Reading a Minibinder Interface on a Protein Adenylyltransferase

A phenylalanine projects from a helix of our target, a protein adenylyltransferase. Leucines and a valine extend it into a hydrophobic patch, with acidic side chains along the rim. Facing this site is a three-helix minibinder of 65 residues, and we are going to compare a series of its variants.

Here is the target: MDPSERNKTLVSFLIKHGAKKIGLFGSVARGEERPDSDIDVLVEFSGVKSLFEMVGIELELADILEKKIDLVTEGALSPYIKDNVMKDLVVIYDEKKRGDLF

And here is the starting binder: SKEERDRKVARRFLEKTPERLGLPPLGSEKYSEKQKEEIMKIVEKDAEKMDEDVRRIIMRILRQQ

A model of the two together, with the target as the first chain:
Amino acid sequence: MDPSERNKTLVSFLIKHGAKKIGLFGSVARGEERPDSDIDVLVEFSGVKSLFEMVGIELELADILEKKIDLVTEGALSPYIKDNVMKDLVVIYDEKKRGDLF
Amino acid sequence: SKEERDRKVARRFLEKTPERLGLPPLGSEKYSEKQKEEIMKIVEKDAEKMDEDVRRIIMRILRQQ
Repeated sequence: MDPSERNKTLVSFLIKHGAKKIGLFGSVARGEERPDSDIDVLVEFSGVKSLFEMVGIELELADILEKKIDLVTEGALSPYIKDNVMKDLVVIYDEKKRGDLF
Repeated sequence: SKEERDRKVARRFLEKTPERLGLPPLGSEKYSEKQKEEIMKIVEKDAEKMDEDVRRIIMRILRQQ
């Protein structure tokens, strides 16, 4: 699956689960993706998700994409790595930026 | 299978829980009873949404630590 199709699938799936904003970070965001690379995803949901719910979403997404996924929220990031994550972040979906259609 | 899925979910949950608490990975060193209690609080917080079979696997793993 090419990166564009992967991103569309990832975004579509997470929107169904209530995602408002989705970004990629790590090796994928830096353009250093290899066939065995994990996909690091930063997500913001409209509602509160329990850790159990997050694990379920992550594992299902991993099955669909046939890739290892690390799905995290901003609140789960250590303050010590947060700046590096945000520096790498490539936003691939933001519902507020779609507001121009309405 | 369902059993494989339940073990996968339980294992991943327990990989993420220590990270949230700033603890070393489960199995890398022995946890104190207080540290186990902190993990248990997260399990209990999620218990209402958690599949019973997954919860049983989590509890078994934690008791072995």

Nothing here is measured: every structure and every verdict on binding is a computed prediction.

At the outset, the binder's first helix lies along the patch, while the second and third approach the target's F52. Mutations are always in the binder. Each design is built from, and compared with, the best one so far, which we call the working design.

1. We begin with E19→R, on the first helix, where the glutamate has no lasting contact with the target. The predicted annotation is roughly affinity-neutral. R19 forms a salt bridge with target D70, and binder R12 gains a hydrogen bond to the backbone of target I69, but binder K16 leaves target V55. Gains and losses may cancel, and we keep the starting sequence.

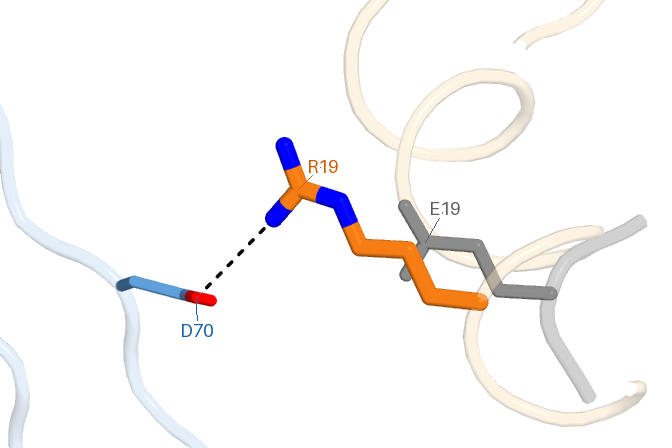
E19→R beside target D70, with the old side chain in gray, the new one in orange and target residues in blue. The close-ups each come from a single predicted structure, whose polar contacts are dashed; the description keeps to bonds found in a majority of the models.

2. Next is R12→Y/D46→W. R12, on the first helix, lies against the target's V55 and L59 and pairs with its E58 and D70. D46, on the second, touches target F52 and hydrogen-bonds to the target backbone at L51 and F52. With these mutations, predicted binding comes out far weaker than for the working design. No reliable bound arrangement emerges, so we can only suspect the loss of those polar interactions.

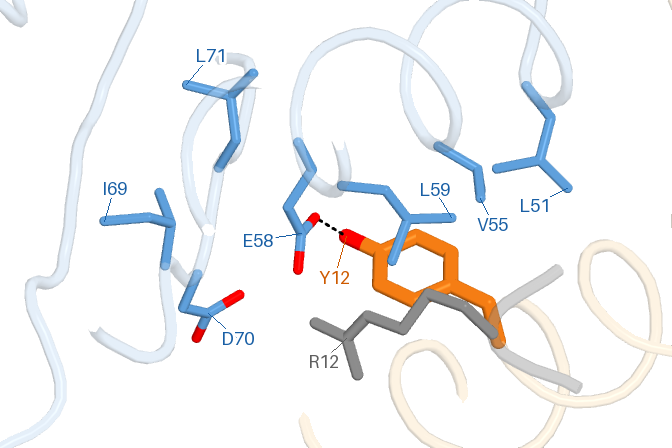
R12→Y with nearby target residues, including V55, E58, L59 and D70.

3. R55→L replaces a third-helix arginine that makes no steady contact with the target. The change seems to help predicted binding, and it enters the working design. The leucine stays off the target too, but binder F13 now reaches target V55, and binder K49 reaches target S50. The benefit is probably indirect, perhaps through how the binder's helices settle together.

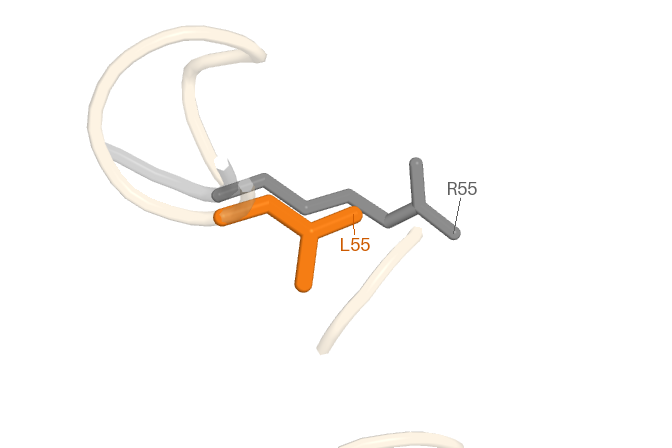
R55→L, with no target residue near enough to draw.

4. In V9→F/K34→E, the first-helix valine sits against the target's F52 and L59, while the second-helix lysine has no regular target partner. Let's talk about the prediction: this pair hurts binding. F9 adds contacts with target V55 and G56, yet binder D46 loses its hydrogen bond to target L51, and binder K49 shifts toward target F52. The larger ring may nudge the second helix out of position.

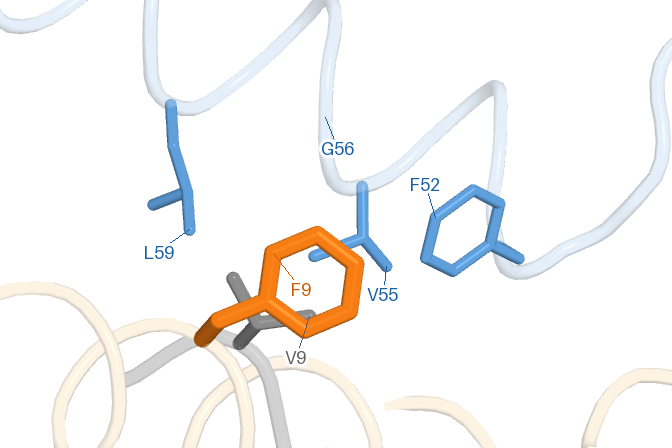
V9→F among target F52, V55, G56 and L59.

5. Now take R20→I/D46→Y. R20, on the first helix, rests on the target's L51 and A76, and D46 holds the target backbone at L51 and F52. Scoring this pair suggests far poorer predicted binding. The binder cannot be placed with confidence. As in design 2, an aromatic ring replaces a small hydrogen-bond acceptor at position 46, a plausible cause, though neither design isolates it.

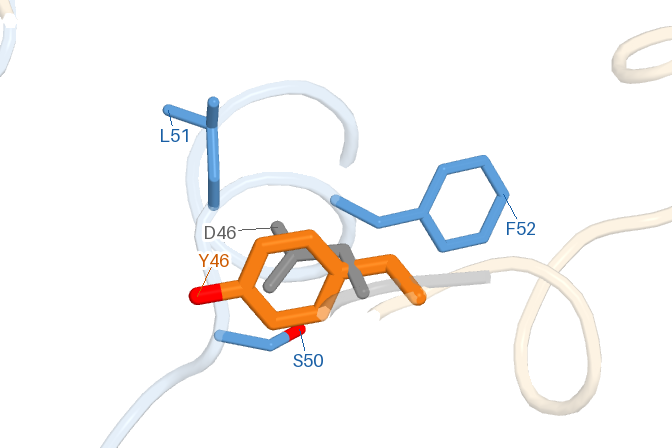
D46→Y beside target S50, L51 and F52.

6. K34→E/K49→L changes two second-helix lysines. K34 is off the interface, whereas K49 touches the target's S50 and forms a salt bridge with its E53. This variant is expected to bind about on par with the working design, which stays as it is. L49 leans on target F52 and E53, so nonpolar contact may make up for the missing charge pair.

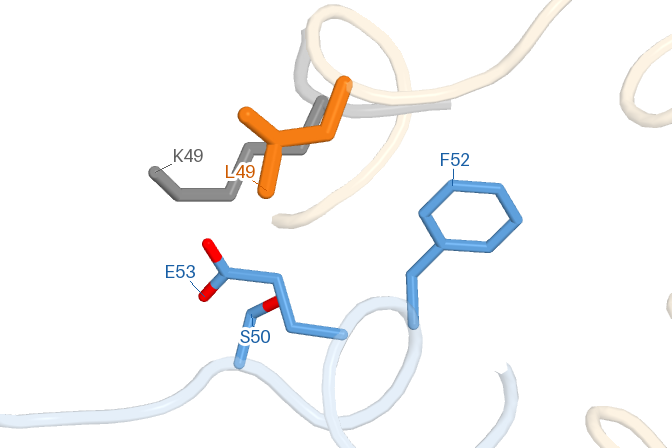
K49→L with target S50, F52 and E53.

7. K8→A/V9→F alters first-helix neighbors that both touch target L59, with V9 also meeting target F52. The computed annotation is affinity-reducing. A8 only grazes target L59, F9 again spreads onto target V55 and G56, and binder R5 loses its salt bridge to target D63. Both designs containing F9 fall behind, which hints that the space suits a smaller side chain.

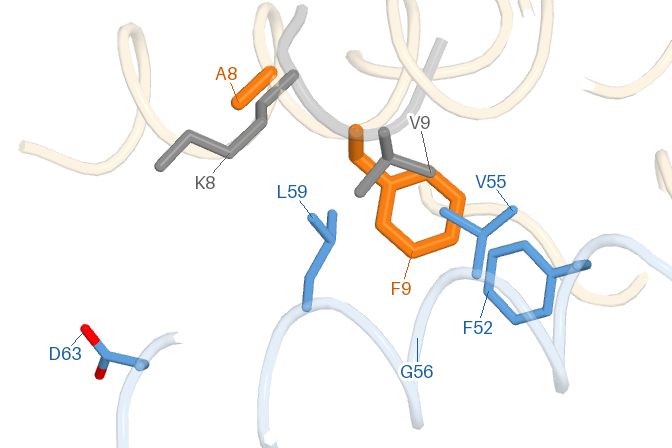
K8→A/V9→F facing target F52, V55, G56, L59 and D63.

8. Consider F13→A/K49→H. F13, on the first helix, covers the target's L51, F52 and V55, while K49 meets target S50 and E53. With this pair, modelled binding comes out much weaker. A13 reaches only target L51, H49 only target S50, and contacts loosen elsewhere along the first helix. Since design 6 tolerates losing K49, the likelier culprit is the hollow left by the ring.

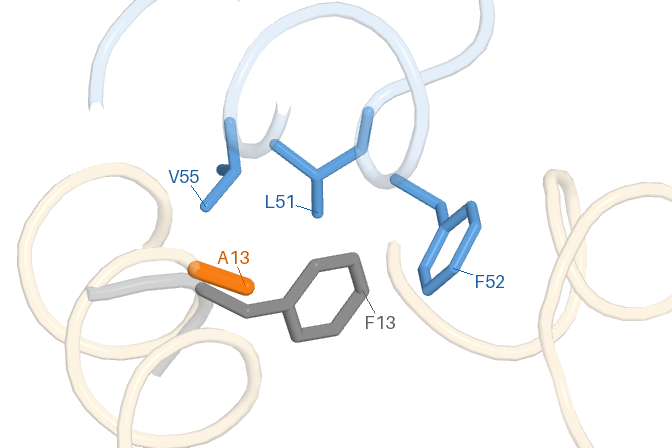
F13→A over target L51, F52 and V55.

9. R12→I, on its own, replaces the arginine that crosses the target's V55 and L59 to reach its E58 and D70. The change seems to hurt predicted binding severely. I12 retains only target V55, and binder K16 loses its hydrogen bond to the backbone of target L71. Arginine apparently does two jobs here: its hydrocarbon stem covers the patch, and its charged tip engages the acidic rim.

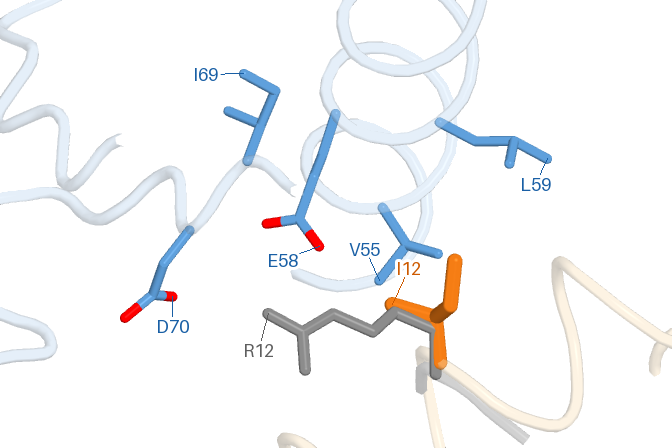
R12→I near target V55, E58, L59, I69 and D70.

10. E19→R/V54→I combines a position lacking steady target contact with a third-helix valine that touches target F52. Let's talk about the result: the pair is predicted to help binding, and we carry both mutations forward. R19 pairs with target D70, and I54 stays on target F52. Because E19→R alone is about neutral in design 1, a snugger fit from isoleucine's extra carbon is a reasonable guess, though the two may cooperate.

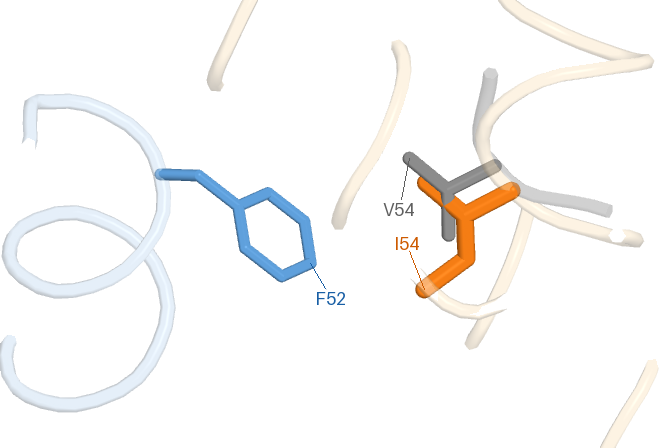
V54→I against target F52.

11. In R12→L/K49→H, we replace the residues that form salt bridges with target E58 and D70 and with target E53, respectively. Scoring suggests poorer predicted binding. L12 lies against target V55, E58 and L59, and H49 still touches target E53, but their salt bridges are gone, as is the bond from binder K16 to target L71. Packing alone seems an incomplete substitute.

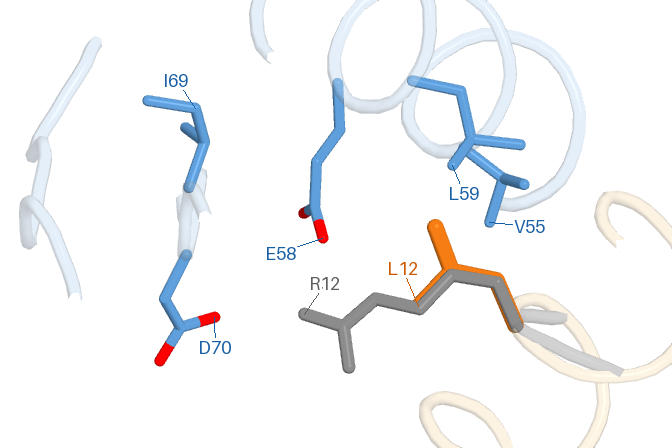
R12→L alongside target V55, E58, L59, I69 and D70.

12. R12→K/K49→R exchanges the two basic residues, the first paired with target E58 and D70, the second with target E53. This variant will presumably bind more weakly than the working design, going by the prediction. K12 keeps target V55, L59 and E58 but misses D70, while R49 touches target S50 and E53 without a salt bridge. Charge seems insufficient without the appropriate reach and shape.

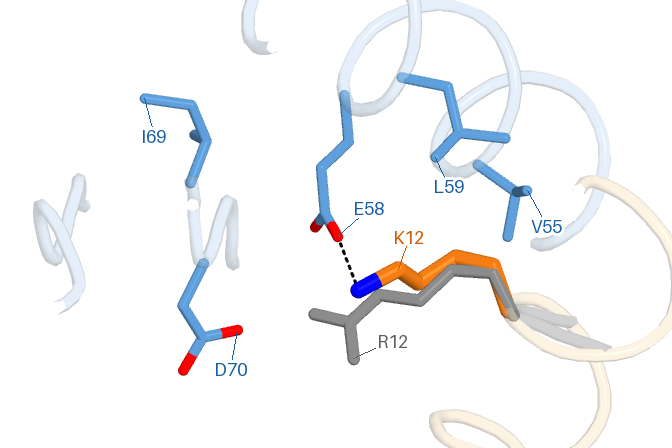
R12→K opposite target V55, E58, L59, I69 and D70.

13. R12→M/K49→T visits the same positions, again starting from salt bridges to the target's E58, D70 and E53. The predicted annotation is strongly affinity-reducing. M12 contacts target V55, E58 and L59, T49 hydrogen-bonds to target S50, and binder K16 releases the backbone of target L71. Methionine can mimic arginine's flexible stem, but the missing charge probably contributes to the decline.

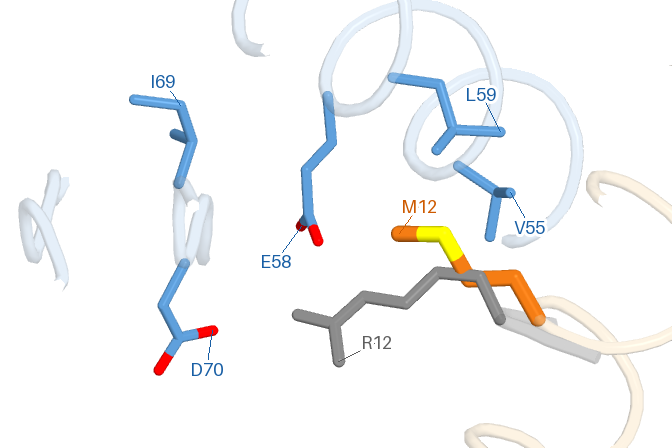
R12→M with target V55, E58, L59, I69 and D70.

14. F13→P/I54→A changes two residues that touch target F52, with F13 also covering target L51 and V55. With these mutations, computed binding comes out far weaker than for the working design. Neither new residue keeps hold of the target, and the binder sits differently. Both remove hydrophobic surface, and proline, lacking a backbone amide hydrogen, may also distort the first helix.

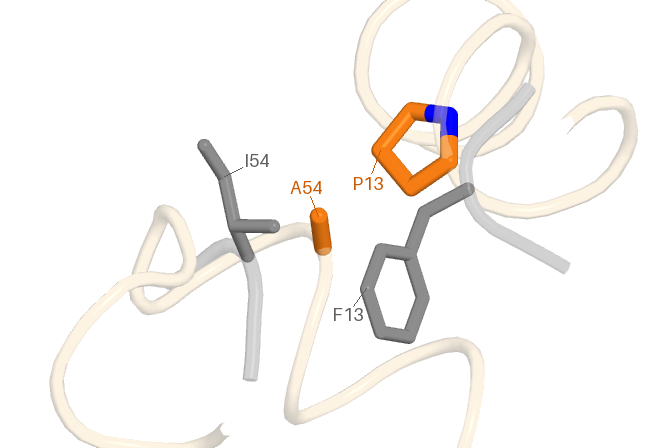
F13→P/I54→A, with the old binder laid onto the new pose and no target residue close enough to show.

15. Now comes T17→V/K36→Y. T17, on the first helix, just brushes target L51, and K36, on the second, has no stable target contact. The change seems to help in the prediction, so both mutations join the working design. V17 settles against target L51, binder K16 picks up target V55, and Y36 remains off the interface. Trading a hydroxyl for a methyl plausibly suits the leucine, although an indirect contribution from Y36 remains possible.

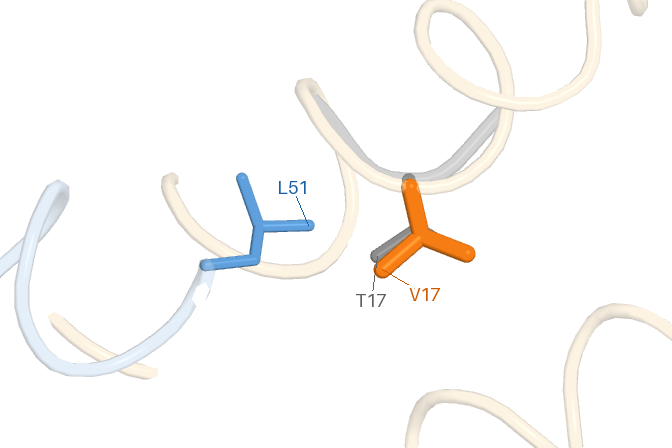
T17→V next to target L51.

16. In R5→N/D46→F, the first-helix arginine pairs with target D63, and the aspartate bonds to the target backbone at L51 and F52. Let's talk about how it fares: it is predicted to hurt binding greatly. There is no trustworthy complex to inspect. Phenylalanine cannot accept those backbone hydrogen bonds, which fits the other aromatic replacements here, but losing R5 may matter too.

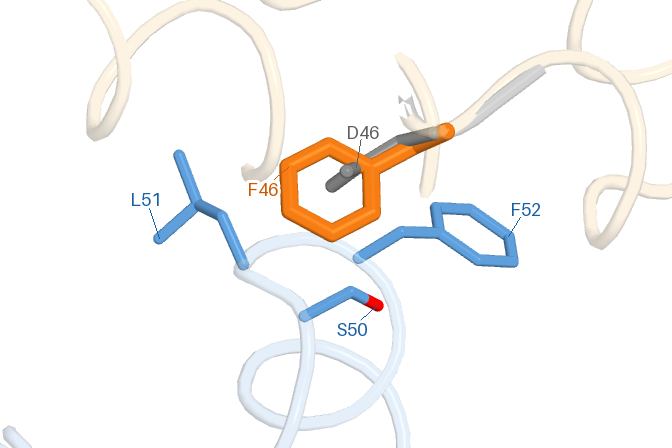
D46→F, laid onto the earlier design's pose, beside target S50, L51 and F52.

17. R12→H/F13→M changes adjacent residues. R12 now bonds to the backbone of target I69 besides meeting target V55, L59, E58 and D70, and F13 covers target L51, F52 and V55. Scoring suggests much poorer binding in the model. H12 keeps the hydrophobic contacts but none of the polar ones, while M13 retains the ring's partners. The shorter, largely uncharged histidine is the more visible problem, though methionine may also fill its space less well.

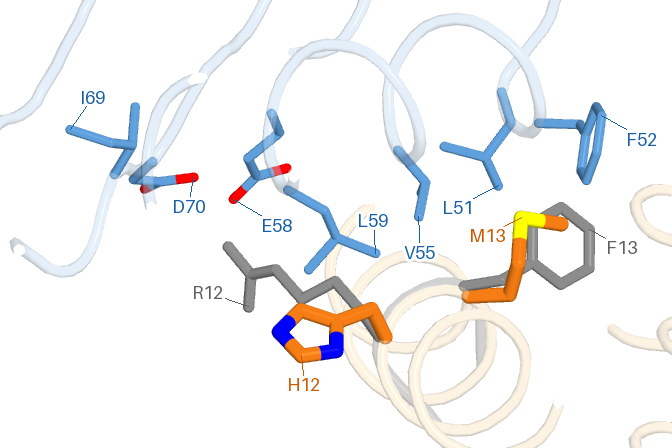
R12→H/F13→M with target residues including L51, F52, V55, E58 and D70.

18. In R20→F/D46→S, the arginine now only skims target L51 and A76, while the aspartate holds the target backbone at L51 and F52. The variant is expected to bind more weakly than the working design. F20 rests on target L51 and A76, but S46 hardly reaches target F52 and makes no backbone bonds, and binder R12 lets go of target I69. Serine may be small enough to permit docking without doing aspartate's job.

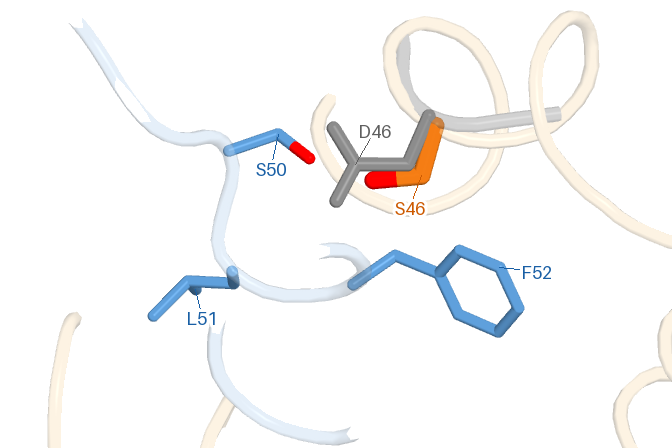
D46→S near target S50, L51 and F52.

19. F13→W/K16→V replaces the ring over target L51, F52 and V55, along with a first-helix lysine that touches the target's L51 and V55, pairs with its E58 and D70, and bonds to its L71 backbone. The computed annotation is affinity-reducing. W13 keeps target F52 and V55, V16 meets only target V55, and binder V17 and D46 lose their links to target L51. Lost charge pairing and a bulkier ring could each contribute.

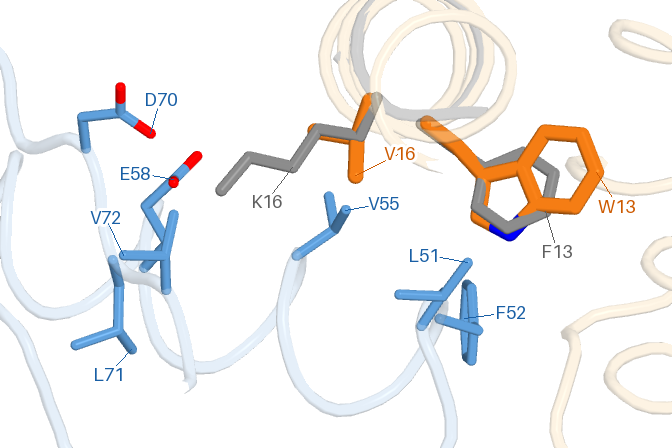
F13→W/K16→V with target residues including L51, F52, V55, E58, D70 and L71.

The best design overall is design 15, which carries T17→V/E19→R/K36→Y/V54→I/R55→L. It ranks far above the start in predicted binding, and its interface is modelled with confidence.

Here is its sequence: SKEERDRKVARRFLEKVPRRLGLPPLGSEKYSEKQYEEIMKIVEKDAEKMDEDILRIIMRILRQQ

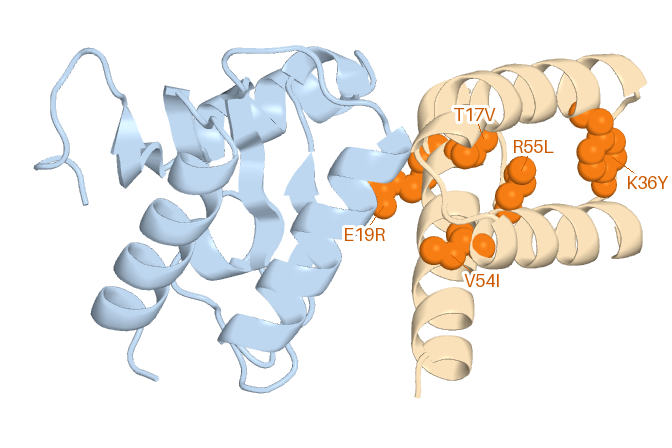
The whole final complex, with the target in pale blue, the binder in pale orange and side chains that differ from the start as orange spheres.

So what does this target want? The predictions favor a closely fitted hydrophobic cover for its L51, F52, V55 and L59. The binder supplies this with phenylalanine at 13, compact valines at 9 and 17, methionine at 50 and isoleucine at 54. Leucine at binder position 55 appears to help from outside the interface.

Around that center, they favor long, basic side chains, above all binder R12, which joins binder K16 in engaging the target's E58, D70 and nearby backbone. They also favor aspartate at binder position 46, accepting hydrogen bonds from the target backbone at L51 and F52. Binder R5, R19 and K49 add outer salt bridges, with positions 19 and 49 looking the most negotiable.

The predictions argue against replacing binder R12, even with lysine. On the evidence of paired mutations, they also discourage aromatics or serine at 46, phenylalanine at 9, and giving up the binder's F13 or K16. Extra hydrophobic contact is favored only where it leaves the central salt bridges and backbone hydrogen bonds in place.